# Shaping a nanobody against an Actinomycetes ABM domain-containing protein

How does a binder grip a surface crowded with charge? This site, on an ABM domain-containing protein from Actinomycetes, is mostly helical and mixes acidic and basic side chains with tryptophan, histidine and leucine. A nanobody must compensate for the water it strips from these groups.

Target sequence: MITVVSTMQLKSNSENEWDHLIRERFKSAHDKEGWISGQLLAPSHEPSTRVIIGTWRSRQDWEAWHKDPAFLASRTRLDELQSVDHQTALYDVIEDAQGTN

Starting nanobody: QVQLQESGGGLVQAGGSLRLSCTTSGLNLNKYPLSWFRQAPGEEREFVGAIVLAYNTTDYADSVKGRFTISRDNAKNTFYLQMNSLKTEDTAVYYCAASFTYFATEPEEFDYWGQGTQVTVSS

Structure prediction before any mutation:
């Protein structure tokens, strides 16, 4: 099980469109092999910064997702709305504790 | 206008070395991963190796691991293949290729191709 953390800067006034495209990407990813969960985060007082946290069953499932037609269809527009190339870090999940209720 | 141009091919004796270059223009190399392919006469294009952008590592076909090394110089928009301990089986046309798709390894997944450079390894 892996968690992927991606950090990016958005162009000014691009936040609403970029956020919408990422929410649509989450809906599309929900049915993909190995998808476990996703979070879209915005740091307090940094309105154009975003962090995406995605958890996948395997690295191979995450890699294969990059070939998905829905991923590719949105990638050009998402890239245009970002001010710099994103940063991505992969983590092996060594402990997974979940709450109830 | 996207252009990929290979150079550095030629005739070399078995056990020798060559360095191939791929000069690129019109591509953002952080968004279009580059790979080396080769094609021997009568065969399909085969993956040789790539820089894997997400991991900042290199990946190679089993047939060339330990003998071939990939590198790049982003200031010169140039992508290299250092080929050592060459064998007659390495004789092929070598191609530089670029894909919009991350983790691409199959020729069908590549959007741009160079013209190719001939490498001939004699016994």

All structures and outcomes here come from computer prediction, not from experiment. Numbering is sequential along each chain, with no antibody scheme. Each design alters the baseline, the best sequence so far.

## 1. Y55R and Y102V

The binder's Y55 lies against target R59, W62 and L90 and hydrogen-bonds to E63, while its Y102 touches target H66 and hydrogen-bonds to R75. What happens with Y55R and Y102V?

The pair is predicted to destabilize the complex greatly. No reliable pose emerges, and either lost ring could be responsible.

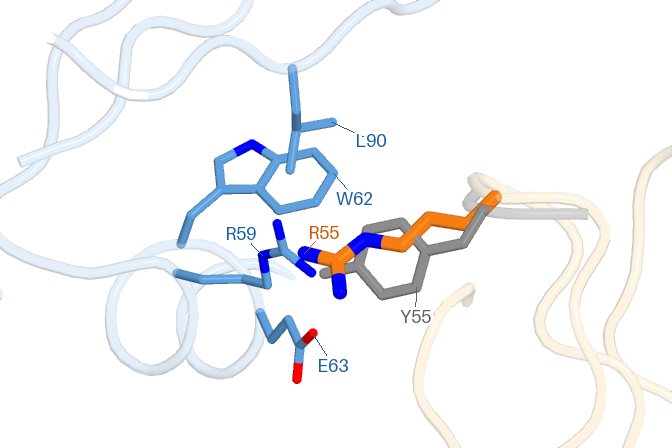
Y55R overlaid on the earlier pose, with the old side chain gray, the new one orange, and target R59, W62, E63 and L90 blue. Each close-up shows one of several predicted models, with close polar atoms joined by dashes; only those that persist from model to model count as bonds in the text.

## 2. N30T and Y102V

The binder's N30, in CDR1, hydrogen-bonds to target D85. What if N30T accompanies Y102V instead?

The calculation strongly disfavors this design and cannot place it confidently. Suspicion falls on the shared valine, though it is never tested alone.

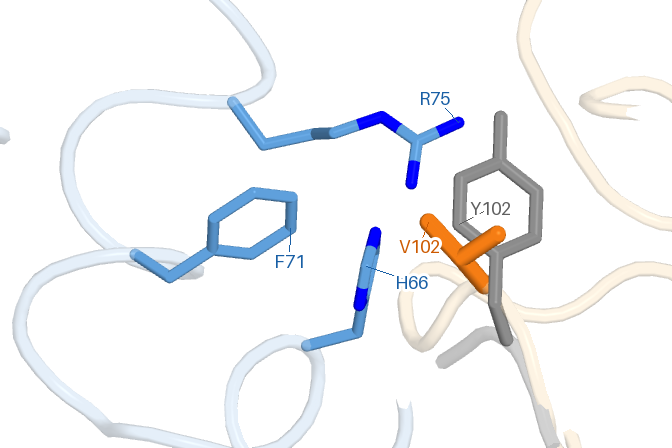
Y102V beside target H66, F71 and R75.

## 3. F103D

In CDR3, F103 rests on target W62, E63 and H66. How does F103D fare?

A large destabilization is predicted, with no dependable pose. Aspartate probably sacrifices the ring's packing while bringing negative charge toward target E63.

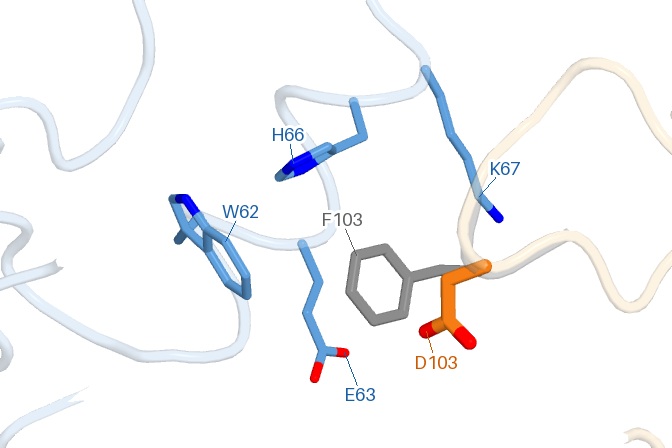
F103D overlaid on the earlier pose, near target W62, E63, H66 and K67.

## 4. Y102E

What does an acid do one position earlier, where Y102E replaces the ring touching target H66 and R75?

Predicted stability is essentially unchanged, and the baseline stays. Glutamate keeps the H66 contact but loses those with R75. Attraction to that arginine may compensate, although no salt bridge appears.

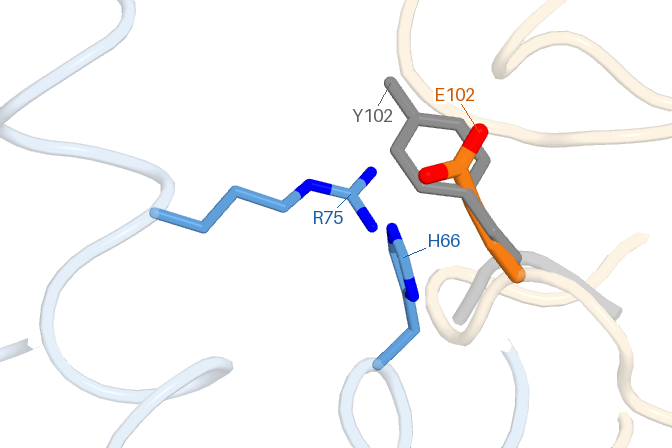
Y102E with target H66 and R75.

## 5. K31H and F100W

The binder's K31 and F100 both make backbone hydrogen bonds to target R75. The lysine also touches target D79, and the ring L72 and R75. What follows from K31H with F100W?

Together they are predicted to stabilize the complex, and both enter the baseline. The backbone bonds persist, histidine hydrogen-bonds to D79, and tryptophan leaves L72 but stays against R75. Binder Y55 shifts its hydrogen bond from target E63 to H66, and binder A54 gains a backbone bond to target H86. Either change could drive the gain.

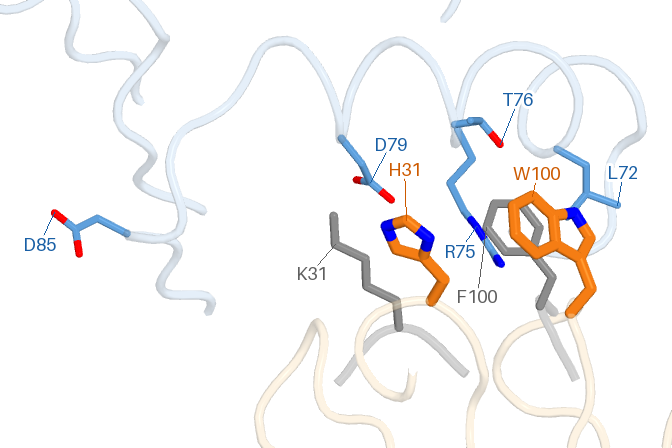
K31H and F100W among target L72, R75, T76, D79 and D85.

## 6. H31K and V52N

Binder H31 now bonds to target R75 and D79, whereas V52, in CDR2, has no lasting target contact. What comes of reverting with H31K while adding V52N?

The calculation favors the pair, which joins W100 in the baseline. Lysine now forms a salt bridge with D79, N52 finds no steady partner, and binder A54 loses its bond. The charge pairing may help, but an indirect effect of asparagine is also possible.

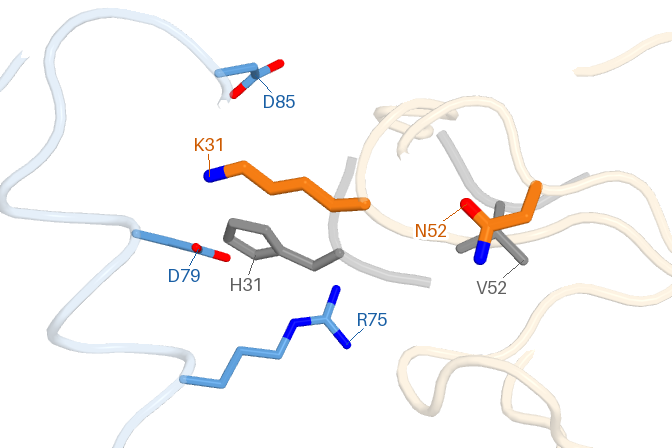
H31K and V52N with target R75, D79 and D85.

## 7. T57R and E109Q

Binder T57 grazes target R59, and binder E109 forms a salt bridge with target K67. Where do T57R and E109Q lead?

They are heavily disfavored, leaving the pose uncertain. Repulsion from R59 and loss of the salt bridge are both plausible causes.

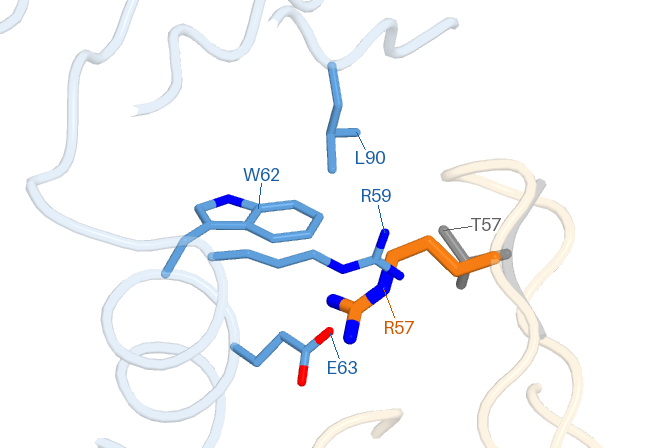
T57R overlaid on the earlier pose, near target R59, W62, E63 and L90.

## 8. P33Q

P33, in CDR1, makes no consistent contact with the target. Does P33Q matter?

It is predicted to stabilize the complex and is carried forward. Glutamine makes no consistent contact either, so contacts do not explain the gain. Perhaps removing proline lets the loop settle differently.

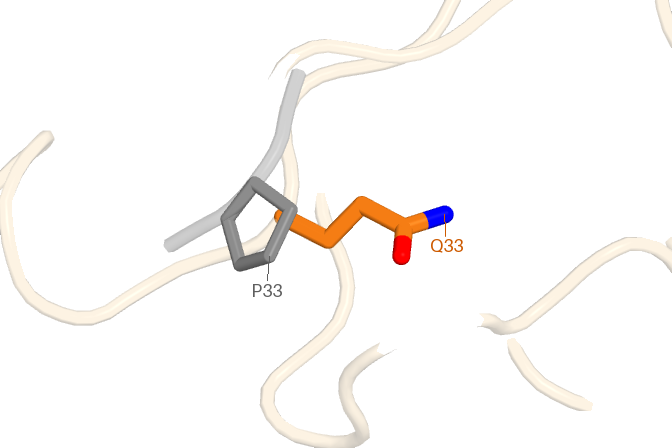
P33Q, with no target residue close enough to draw.

## 9. F103L and A104V

Binder F103 still meets target W62, E63 and H66, and its neighbor A104 brushes target K67. What about F103L with A104V, both hydrophobic?

The calculation strongly disfavors them and finds no convincing pose. Leucine may be a poor substitute for a flat ring, or valine may crowd the loop.

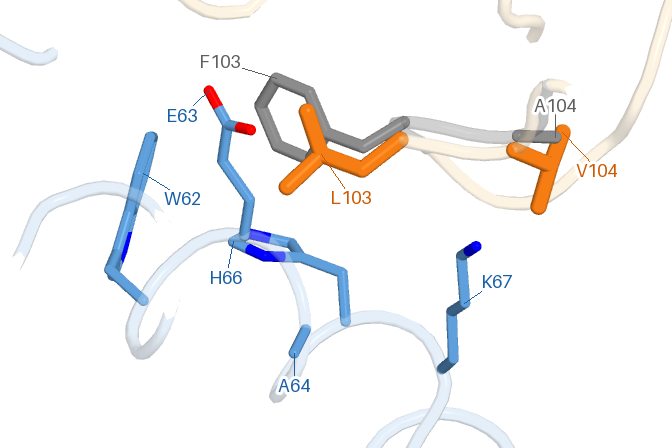
F103L and A104V overlaid on the earlier pose, near target W62, E63, H66 and K67.

## 10. Y55F and Y102L

Binder Y55 now touches target W62, H66 and T88, hydrogen-bonding to H66, while binder Y102 bonds to target R75. How do Y55F and Y102L compare?

They are predicted to destabilize the complex. Both new side chains keep their packing partners but lose the hydrogen bonds, suggesting that polar character matters at one position or both.

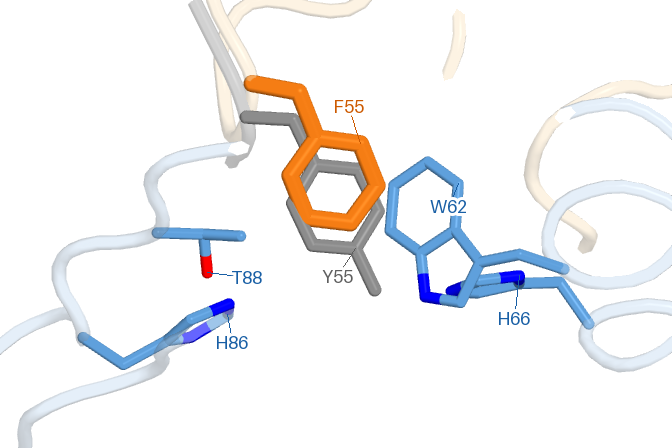
Y55F with target W62, H66, H86 and T88.

## 11. F103R

What if F103R puts a positive charge where the ring meets target W62, E63 and H66?

This is sharply disfavored, and no trustworthy pose results. Any attraction to E63 apparently cannot replace the ring's fit.

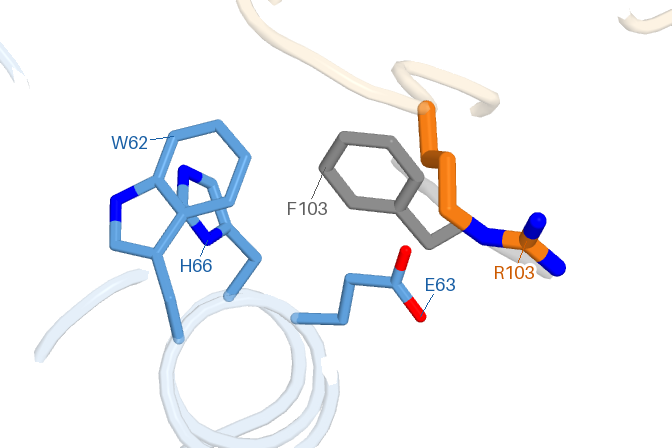
F103R beside target W62, E63 and H66.

## 12. N30M and Y55R

Binder N30 now only skims target D85, while binder Y55 sits against target W62, H66 and T88. What do N30M and Y55R bring?

The prediction is a large destabilization, with the pose unresolved. Y55R seems the likelier cause because it replaces the more engaged residue, but it is not isolated.

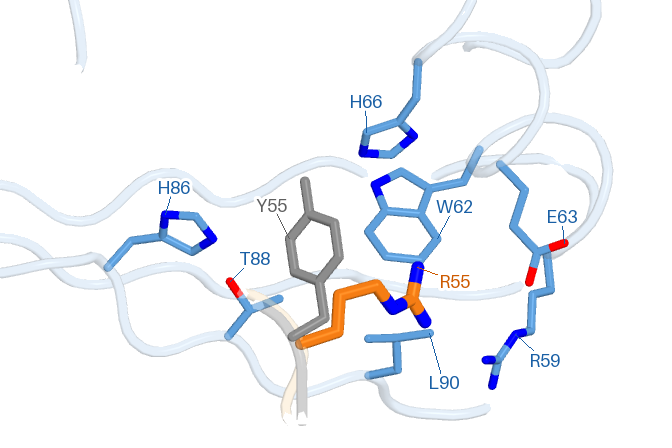
Y55R overlaid on the earlier pose, near target residues including R59, W62, H66 and T88.

## 13. F103G

How does the complex respond when F103G removes the side chain facing target W62, E63 and H66?

The calculation strongly disfavors it. Glycine makes a backbone hydrogen bond to target K67, but binder Y55 moves off target H66 and binder K31 loses its bond to target R75. The ring may therefore hold the wider interface in register.

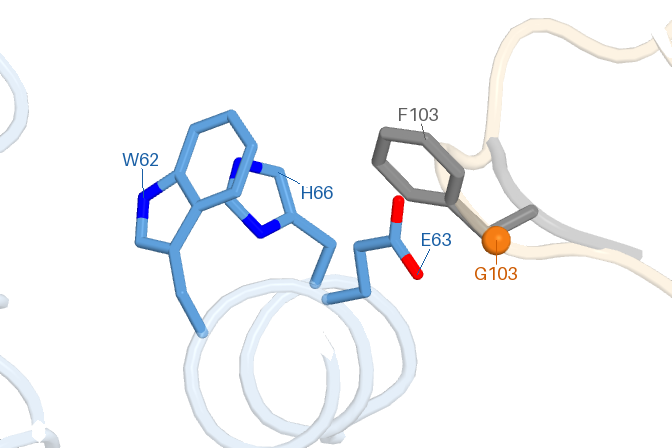
F103G with target W62, E63 and H66.

## 14. Y102N

Y102N offers a small, neutral amide where tyrosine meets target H66 and R75. What should we expect?

It is predicted to destabilize the complex greatly. Only the H66 contact remains, just as with glutamate, so these contacts cannot explain the difference. Glutamate's charge or longer reach might.

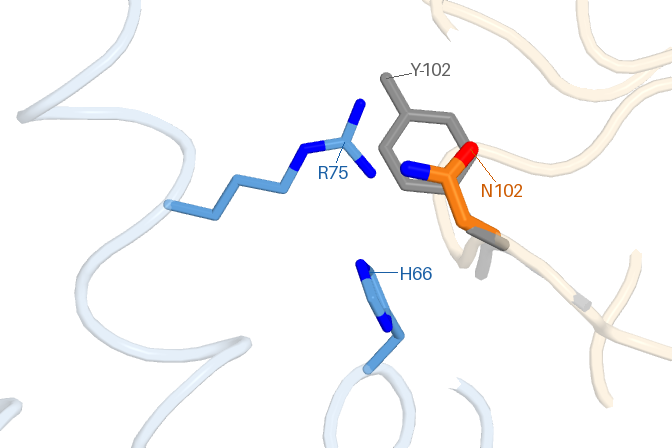
Y102N beside target H66 and R75.

## 15. W100K

Binder W100 lies along target R75 and makes a backbone hydrogen bond to it. What does W100K do?

The change is disfavored. The backbone bond survives but the packing disappears, suggesting that a ring suits this arginine better than another positive charge does.

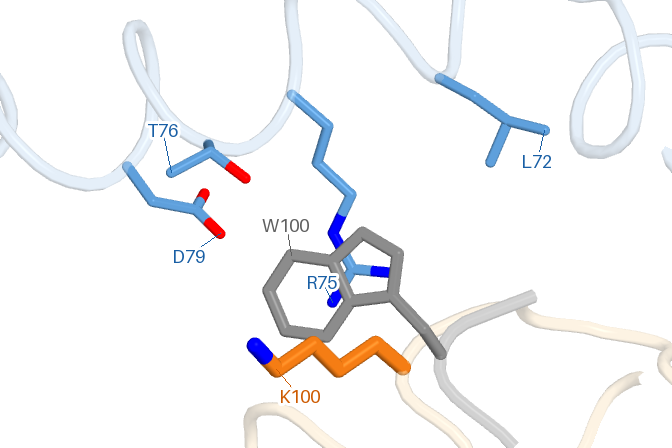
W100K among target L72, R75, T76 and D79.

## 16. K31R and Y55I

Binder K31 now forms salt bridges with target D79 and D85, and binder Y55 contacts target W62, H66 and T88. How do K31R and Y55I fare?

A large destabilization is predicted. Arginine keeps the backbone bond to target R75 and touches D79, but the salt bridges vanish, and isoleucine hardly reaches the target. Either loss could account for the result.

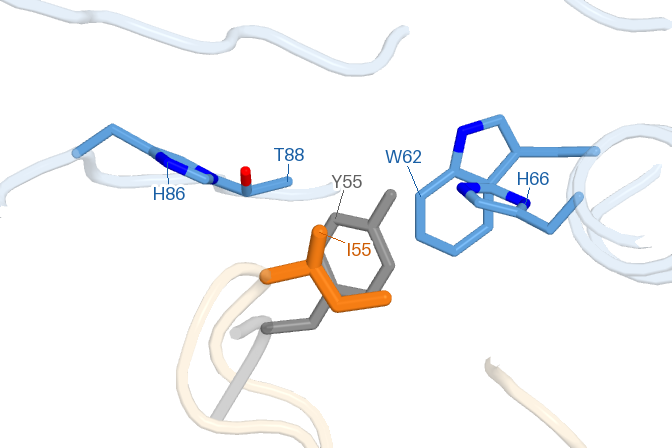
Y55I with target W62, H66, H86 and T88.

## 17. Y55S and E109V

What if Y55S shrinks that same tyrosine while E109V replaces the acid paired with target K67?

The calculation heavily disfavors the combination and settles on no credible pose. Lost ring packing, lost charge pairing or both may be responsible.

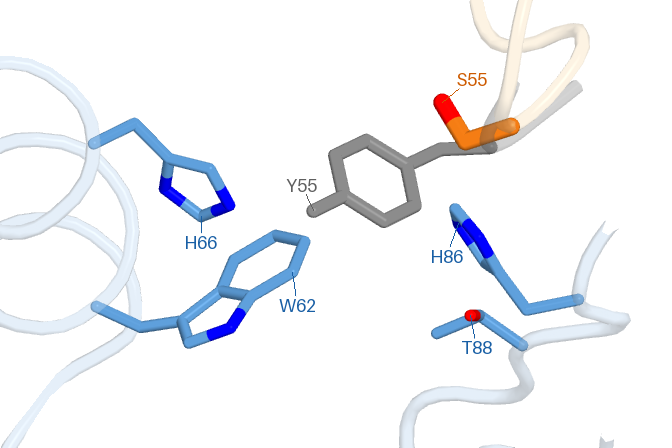
Y55S overlaid on the earlier pose, near target W62, H66, H86 and T88.

## What this target wants

Design 8 is the best overall, carrying P33Q, V52N and F100W. It is strongly favored over the start, although its modelled interface is only moderately confident.

Its sequence: QVQLQESGGGLVQAGGSLRLSCTTSGLNLNKYQLSWFRQAPGEEREFVGAINLAYNTTDYADSVKGRFTISRDNAKNTFYLQMNSLKTEDTAVYYCAASWTYFATEPEEFDYWGQGTQVTVSS

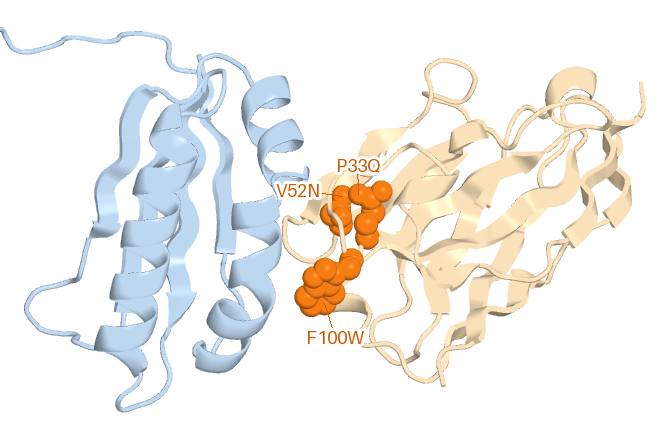
The final complex, with the target pale blue, the binder pale orange, and the side chains from P33Q, V52N and F100W as orange spheres.

The predictions favor aromatic rings flanked by complementary charges. The clearest preference is for binder F103 against target W62, E63 and H66. Binder Y55 adds packing and a hydrogen bond at target H66, while binder W100 and Y102 engage target R75, with glutamate tolerated at 102. Around them, binder K31 pairs with target D79 and D85, and binder E109 with target K67, though positions 31, 55 and 109 are never changed alone. The binder's Q33 and N52 belong to the favored sequence despite lacking steady contacts.

The calculation argues against removing the ring at 103, placing lysine at 100 or using asparagine at 102. Less certainly, it also discourages aliphatic residues at 102, replacing Y55 and neutralizing E109.